Interviewer: The target is a bacterial solute-binding protein family 3/N-terminal domain-containing protein: MMLPTFFRRTTKHRTLPIFKHGLAAGLLGLVLALTGTSTAMAAETLKAGGTPSGIPFTFLDIQNNEITGAMVDLIHALGDDMGYDVQVQESQFNALIPSLTSGKIDIISAAMLKTPERAEVVSFSDNVFPYGEGVVIRDDYEGNINTLEDLSGEVIGAQVGTTYVEQLNAKGIFPEVRNYDTLADMMRDISLGRIIAGVGDAPIINYQLSQGKFPDLKLAENYQQEMVGHIGLAVAQDNTELLERVNTSLAKLKGDGTVDAIFSKWGLQ

The starting nanobody, numbered sequentially like the target, is: QLQLVESGGGLVQAGGSMRLSCAASRNIIFYVMGWHRQAPGKQRELVAKIGITLTNYADSVKGRFTISRDNTKNTVYLQMNSLKVEDTAVYYCAAFSILNGRSYWGQGTQVTVSS

A model of the two together, with the target as the first chain:
């Protein structure tokens, strides 16, 4: 009957010293000297846009509910070098450029290819990562694929809505360019032997293969890319100072191996 | 949903001129606008495209065709001069979003160049 457990809960005091604006006149001279030497500038915030659906470049990590990926690691590394406090904001891919031009974000750090047409609207950094096509085949494929012409006469796969469909058709050497709604559907048909080969984004295919989902598939090792672009960071066109700082920092982090380490961590190279 | 409507096609004699127009249902500021053509038995090919000011032309039409856009009217034009019989095709207006890469196409307009 009766358990006298007693806590001394009076140790939590909100003392009257909360109102510390009362200055003693005798301390003013010393306080002024200390305040003059203690004024530290807070790091300026850099608002970066990243996407939830661009694995492994930028994507939503469902464990942490945070945007993560290679381009997130990169913008943080750049921010640390430049002295910014980087804040990554989630944005759909098609909202990135409007958010940048409206000033909602300061920089895009996502899997955005540099194009002349986009460069009429934003300013791109120096090249961050080469982004080109790969040829997916079965691991047991016999033969060598150095060019798309080595697949002449074959049915070849590509994903609907990509530039690959148009570019492959324009070669005029494939009896059919078979369209797939997703990369995974194309890769499944290659695995099943329904088509011999498919064309897609080499970094994304490398990442998918690194996850072990298609253990019987590979990228053609000797294939020479024809359709190579580059990912870059983007800033507003009038923000020439930020662009110069980004490019200076990027050159430094390329030179010391930081950029290479970031992309290797994410299975991109 | 962006809709594109071509006008201005028809029959013209070789050496003549024709102007195609493409009316867009919405603002086109974030689109690369273009004209493609498909001759009988041929694949569709790019004729000309225009970003904000950046233009590109197929080699076969350089110096003869001019693409332009009026963003206040959401309209794109193709001025075709010194027309040749080999310019005979269905001409399609196209829009390519620089934001997400989606494409939109018109129904096409026939251009026939007679000798």

Designer: All structures and binding outcomes here are computed predictions rather than measurements.

Interviewer: What do the binder edits F30Y and F96Y do?

Designer: Predicted binding is stronger, and this becomes the working design. In CDR1, F30 only grazes target I97, P98 and V121, whereas Y30 rests against I97 and P98 and hydrogen-bonds to T101. Neither residue at binder position 96 makes steady contact. The hydroxyl of Y30 may help, but its effect isn't isolated.

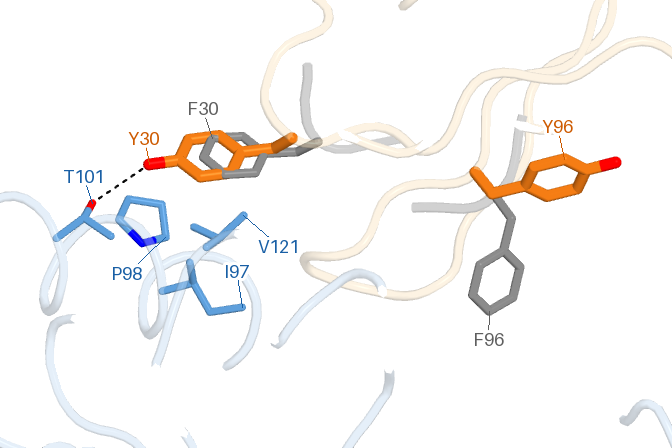
F30Y and F96Y, with old side chains gray, new ones orange, and target I97, P98, T101 and V121 blue. Dashes in these pictures mark polar contacts in a single prediction; some don't hold up in repeat predictions, and the text doesn't count them.

Interviewer: What about Y30Q, T53S, L54V and I98E?

Designer: They are computed to be very unfavorable, with no reliable pose. Binder I98, in CDR3, normally lies against target E117, R118 and V121. Glutamate there may bury a charge beside E117, though any of the four edits could contribute.

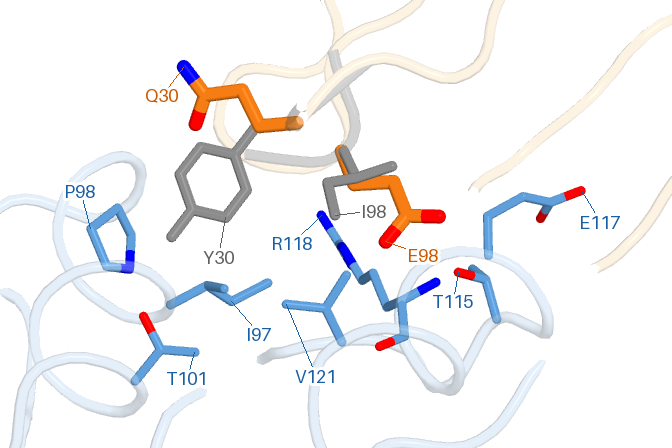
I98E and Y30Q overlaid on the earlier pose, near target I97, P98, E117, R118 and V121.

Interviewer: And I29N, V32S, I52F and L54T?

Designer: This is expected to be a stronger binder, so all four carry forward. In CDR2, F52 keeps the backbone hydrogen bond to target E120. T54 trades leucine's backbone bond for a side-chain bond to E120 and loses contact with target P116. Binder S32 meets target E117 as valine did, and position 29 still makes no steady contact. Elsewhere, binder Y96 reaches E117, and target I97 now meets binder I98 instead of L99. No single edit can take the credit.

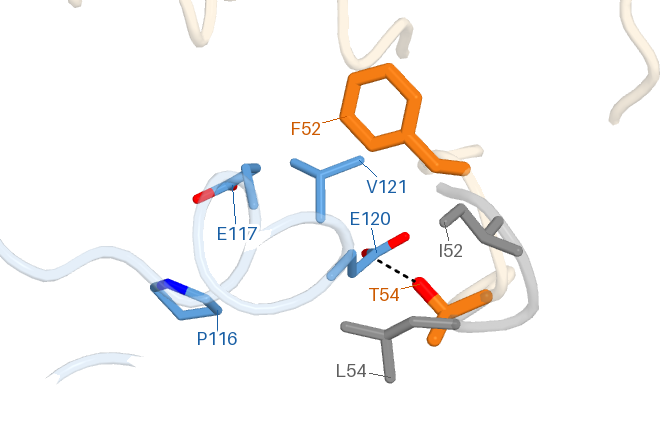
I52F and L54T beside target P116, E117, E120 and V121.

Interviewer: How does the round with T53N, T54Q, Y96W and L99H go?

Designer: Predicted binding is far weaker, and no dependable pose emerges. Both threonines hydrogen-bond to target E120, a geometry longer amides may miss. Tryptophan could crowd target E117, and histidine may fit target N94 and P98 less well than leucine.

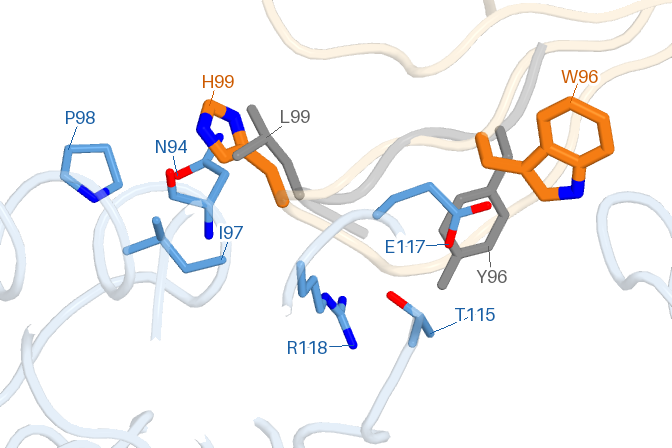
L99H and Y96W with target N94, P98, T115 and E117.

Interviewer: What happens with G101I and R102S?

Designer: The pair is computed to be strongly unfavorable, leaving the placement uncertain. Binder G101 only brushes target R118, and R102 has no steady partner, so contacts don't explain it. CDR3 may need glycine's backbone freedom.

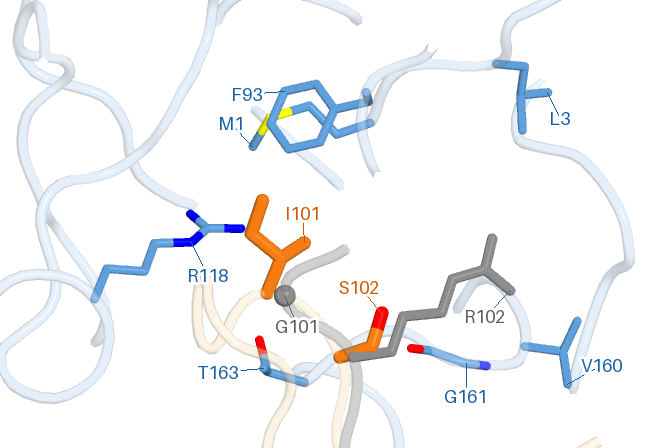
G101I and R102S overlaid on the earlier pose, near target F93, R118 and G161.

Interviewer: And T53N with I98D?

Designer: A much weaker binder is expected, without a trustworthy pose. Aspartate puts a short, charged group where isoleucine spans target I97, E117, R118 and V121. Asparagine may also disturb binder T53's bonds to target E120.

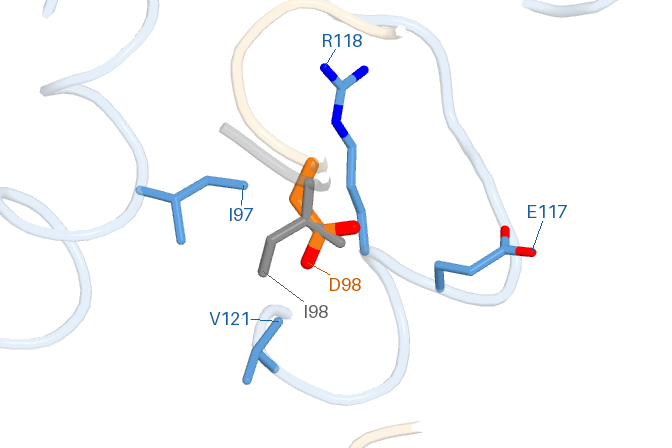
I98D overlaid on the earlier pose, among target I97, E117, R118 and V121.

Interviewer: What about T54I and N100S?

Designer: These are computed to be favorable, and both join the working design. Binder I54 lies against target E120 and bonds to it through the backbone, suggesting threonine's hydroxyl is dispensable. S100 only skims target F93 and R118, while binder L99 regains target I97. Either edit could be responsible.

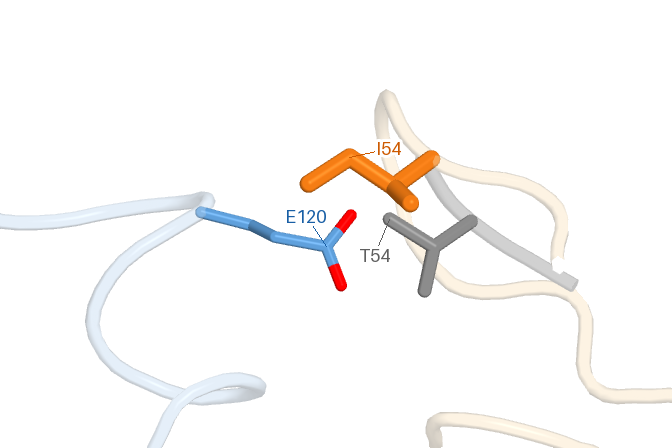
T54I beside target E120.

Interviewer: How do Y30T and Y96R fare?

Designer: Predicted binding is much weaker, with no settled pose. In the working design, Y30 rests on target P98, while Y96 hydrogen-bonds to target T115 and lies against it and E117. Losing both rings may cost more than arginine could gain near a glutamate.

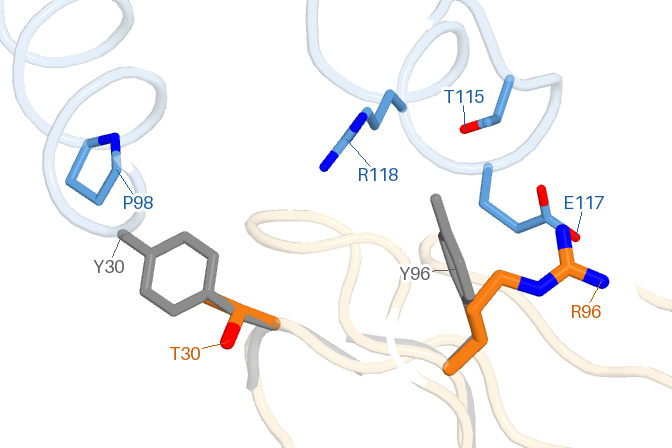
Y96R and Y30T overlaid on the earlier pose, near target P98, T115 and E117.

Interviewer: And Y30F with F52Y?

Designer: That combination is computed to be very unfavorable, and its pose is unreliable. Binder F52 sits against target E120 and V121, where an added hydroxyl may not fit. The starting design has a pose with F30, which casts some suspicion on F52Y.

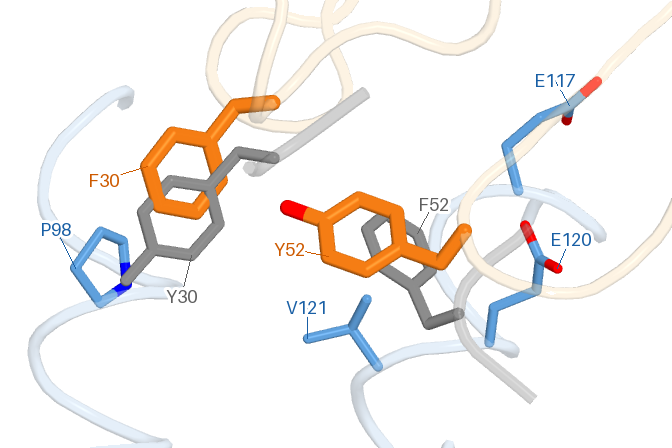
F52Y and Y30F with target P98, E117, E120 and V121.

Interviewer: What do Y30I and L99F do?

Designer: They are expected to give a far weaker binder, with no clear placement. Binder L99 nestles among target N94, I97 and P98, perhaps too snugly for a ring. Isoleucine may also cover P98 less well than tyrosine.

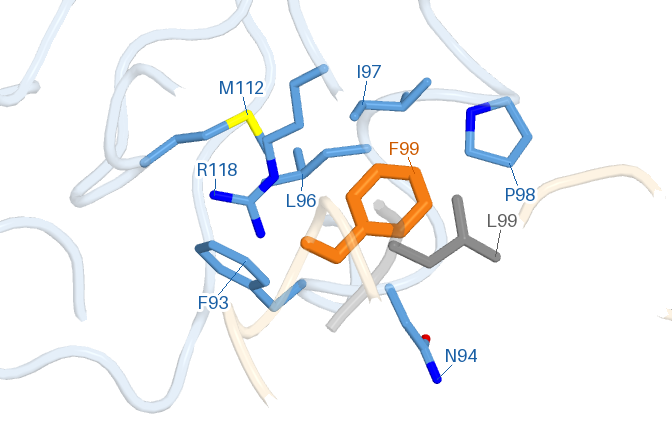
L99F overlaid on the earlier pose, near target F93, N94, I97 and P98.

Interviewer: What about S100R and G101L?

Designer: Predicted binding is far weaker, and the pose is uncertain. Both original residues lie only lightly against target R118. Arginine could repel it, and leucine could strain the loop.

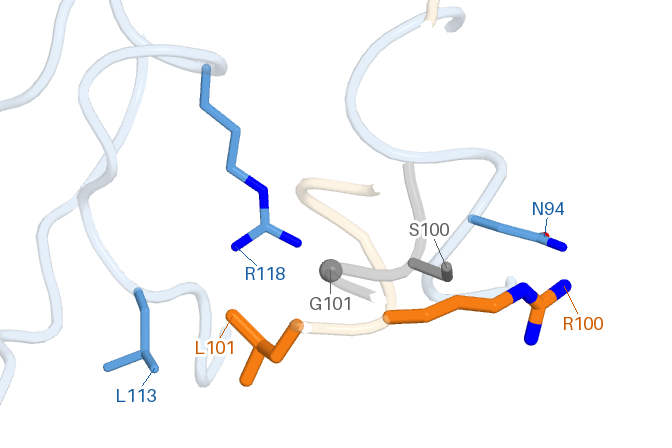
G101L and S100R overlaid on the earlier pose, near target N94, L113 and R118.

Interviewer: And S100R paired with F52Y?

Designer: This round is also computed to be highly unfavorable, with no dependable pose. Crowding at target E120 and V121 or repulsion from R118 could explain it, but neither edit appears alone.

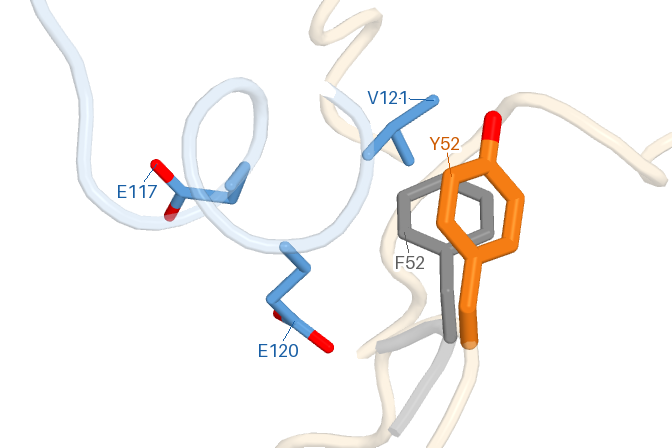
F52Y overlaid on the earlier pose, beside target E117, E120 and V121.

Interviewer: How about F52Y with Y96D?

Designer: A much weaker binder is expected, and it sits differently. Binder Y52 leaves target E120 and V121 to touch and hydrogen-bond with Q225. D96 loses tyrosine's contacts with target T115 and E117, possibly repelled by the glutamate. A new hydrogen bond need not mean a better interface.

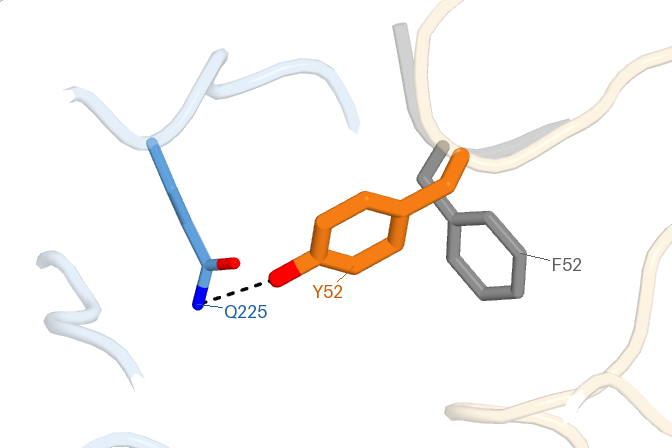
F52Y near target Q225, with the old binder overlaid on the new pose.

Interviewer: What comes of Y30M and G101D?

Designer: Predicted binding is much weaker, without a reliable placement. Methionine replaces the flat ring on target P98 with a flexible chain, and aspartate may restrict CDR3, as other replacements for its glycine might.

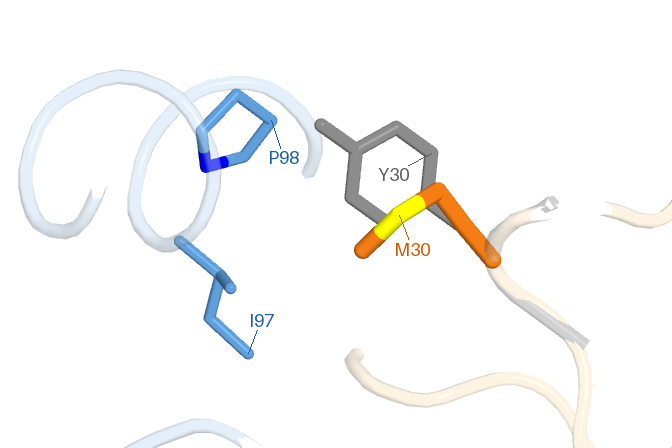
Y30M overlaid on the earlier pose, beside target I97 and P98.

Interviewer: And Y30V with R102S?

Designer: They are computed to be strongly unfavorable, with the pose unresolved. Valine may be too short to reach target P98. Binder R102 merely grazes target G161, so contacts say little about its role.

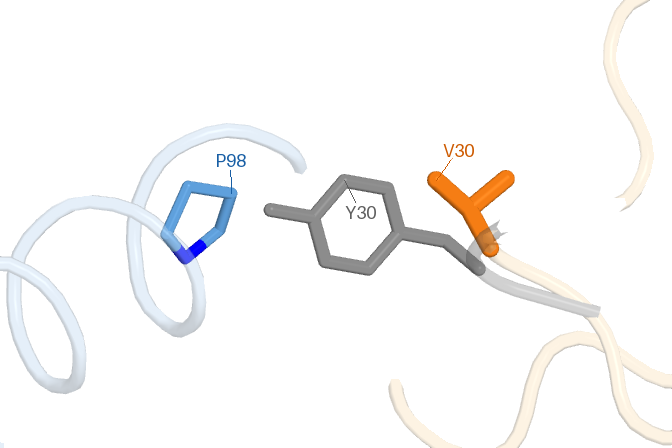
Y30V overlaid on the earlier pose, beside target P98.

Interviewer: What about Y30M and L99Q?

Designer: This variant is expected to be a far weaker binder and has no convincing pose. Both original side chains meet target P98, and polar glutamine probably suits the nonpolar surface of target I97 and P98 poorly.

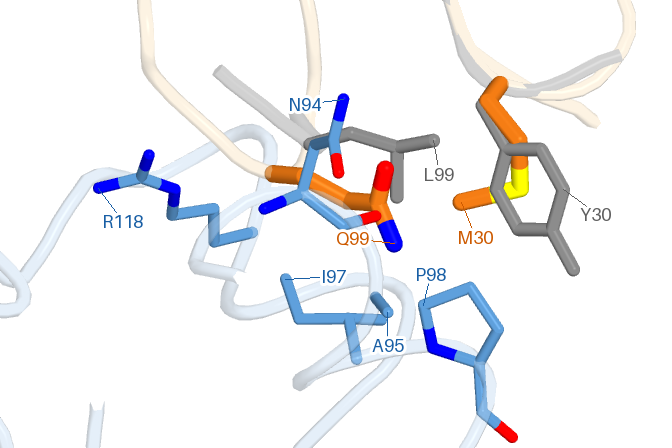
L99Q and Y30M overlaid on the earlier pose, near target N94, I97 and P98.

Interviewer: And Y30W, I54W, I98V and L99I?

Designer: Predicted binding is far weaker, again with uncertain placement. The tryptophans may crowd target P98 and E120, while valine shortens a well-connected CDR3 side chain and isoleucine shifts its neighbor's branch point. Being hydrophobic seems insufficient without a matching shape.

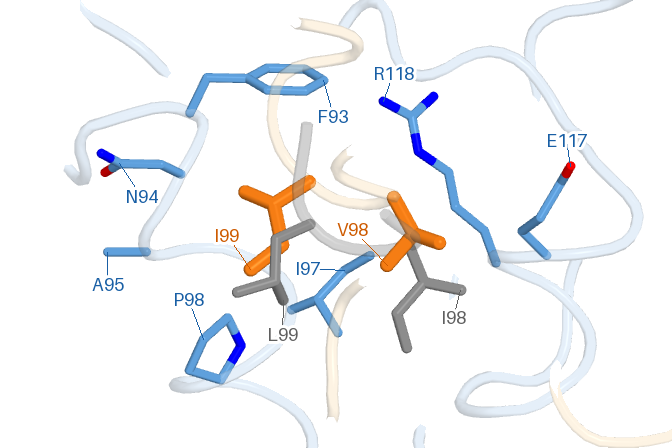
L99I and I98V with target N94, I97, P98, E117 and R118.

Interviewer: Which design is best overall?

Designer: The working design from round seven, whose predicted binding is far stronger than the start's, with moderate confidence in the modelled interface. Relative to the start, it carries I29N, F30Y, V32S, I52F, L54I, F96Y and N100S: QLQLVESGGGLVQAGGSMRLSCAASRNINYYSMGWHRQAPGKQRELVAKIGFTITNYADSVKGRFTISRDNTKNTVYLQMNSLKVEDTAVYYCAAYSILSGRSYWGQGTQVTVSS

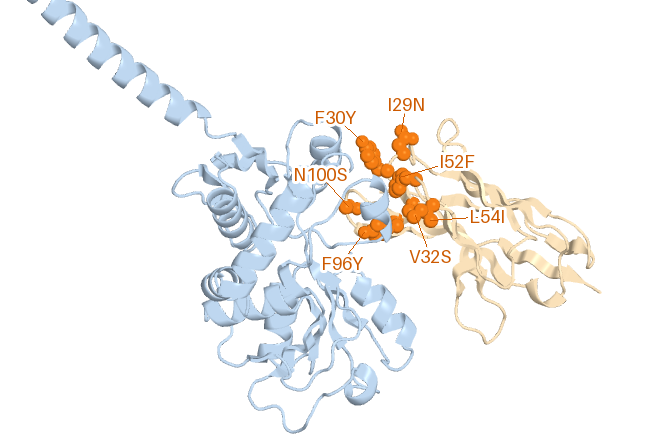
The final complex, with the target pale blue, the binder pale orange and side chains differing from the start as orange spheres.

Interviewer: What does this target want from a binder?

Designer: The predictions favor fitted nonpolar side chains on its helices: binder I98 across target I97, E117, R118 and V121, binder L99 against target N94, I97 and P98, and the ring of binder Y30 on that same proline.

They also favor engaging two target glutamates. E120 takes backbone hydrogen bonds from binder F52, T53 and I54, plus one from the threonine's hydroxyl. E117 forms a salt bridge with binder K49 and touches binder S32 and Y96, while that tyrosine hydrogen-bonds to target T115.

They disfavor designs with acidic residues at binder position 98, tyrosine at 52, arginine at 100, or replacements for Y30, T53, Y96, L99, G101 or R102. Because every round combines edits, those cautions apply most firmly to the combinations.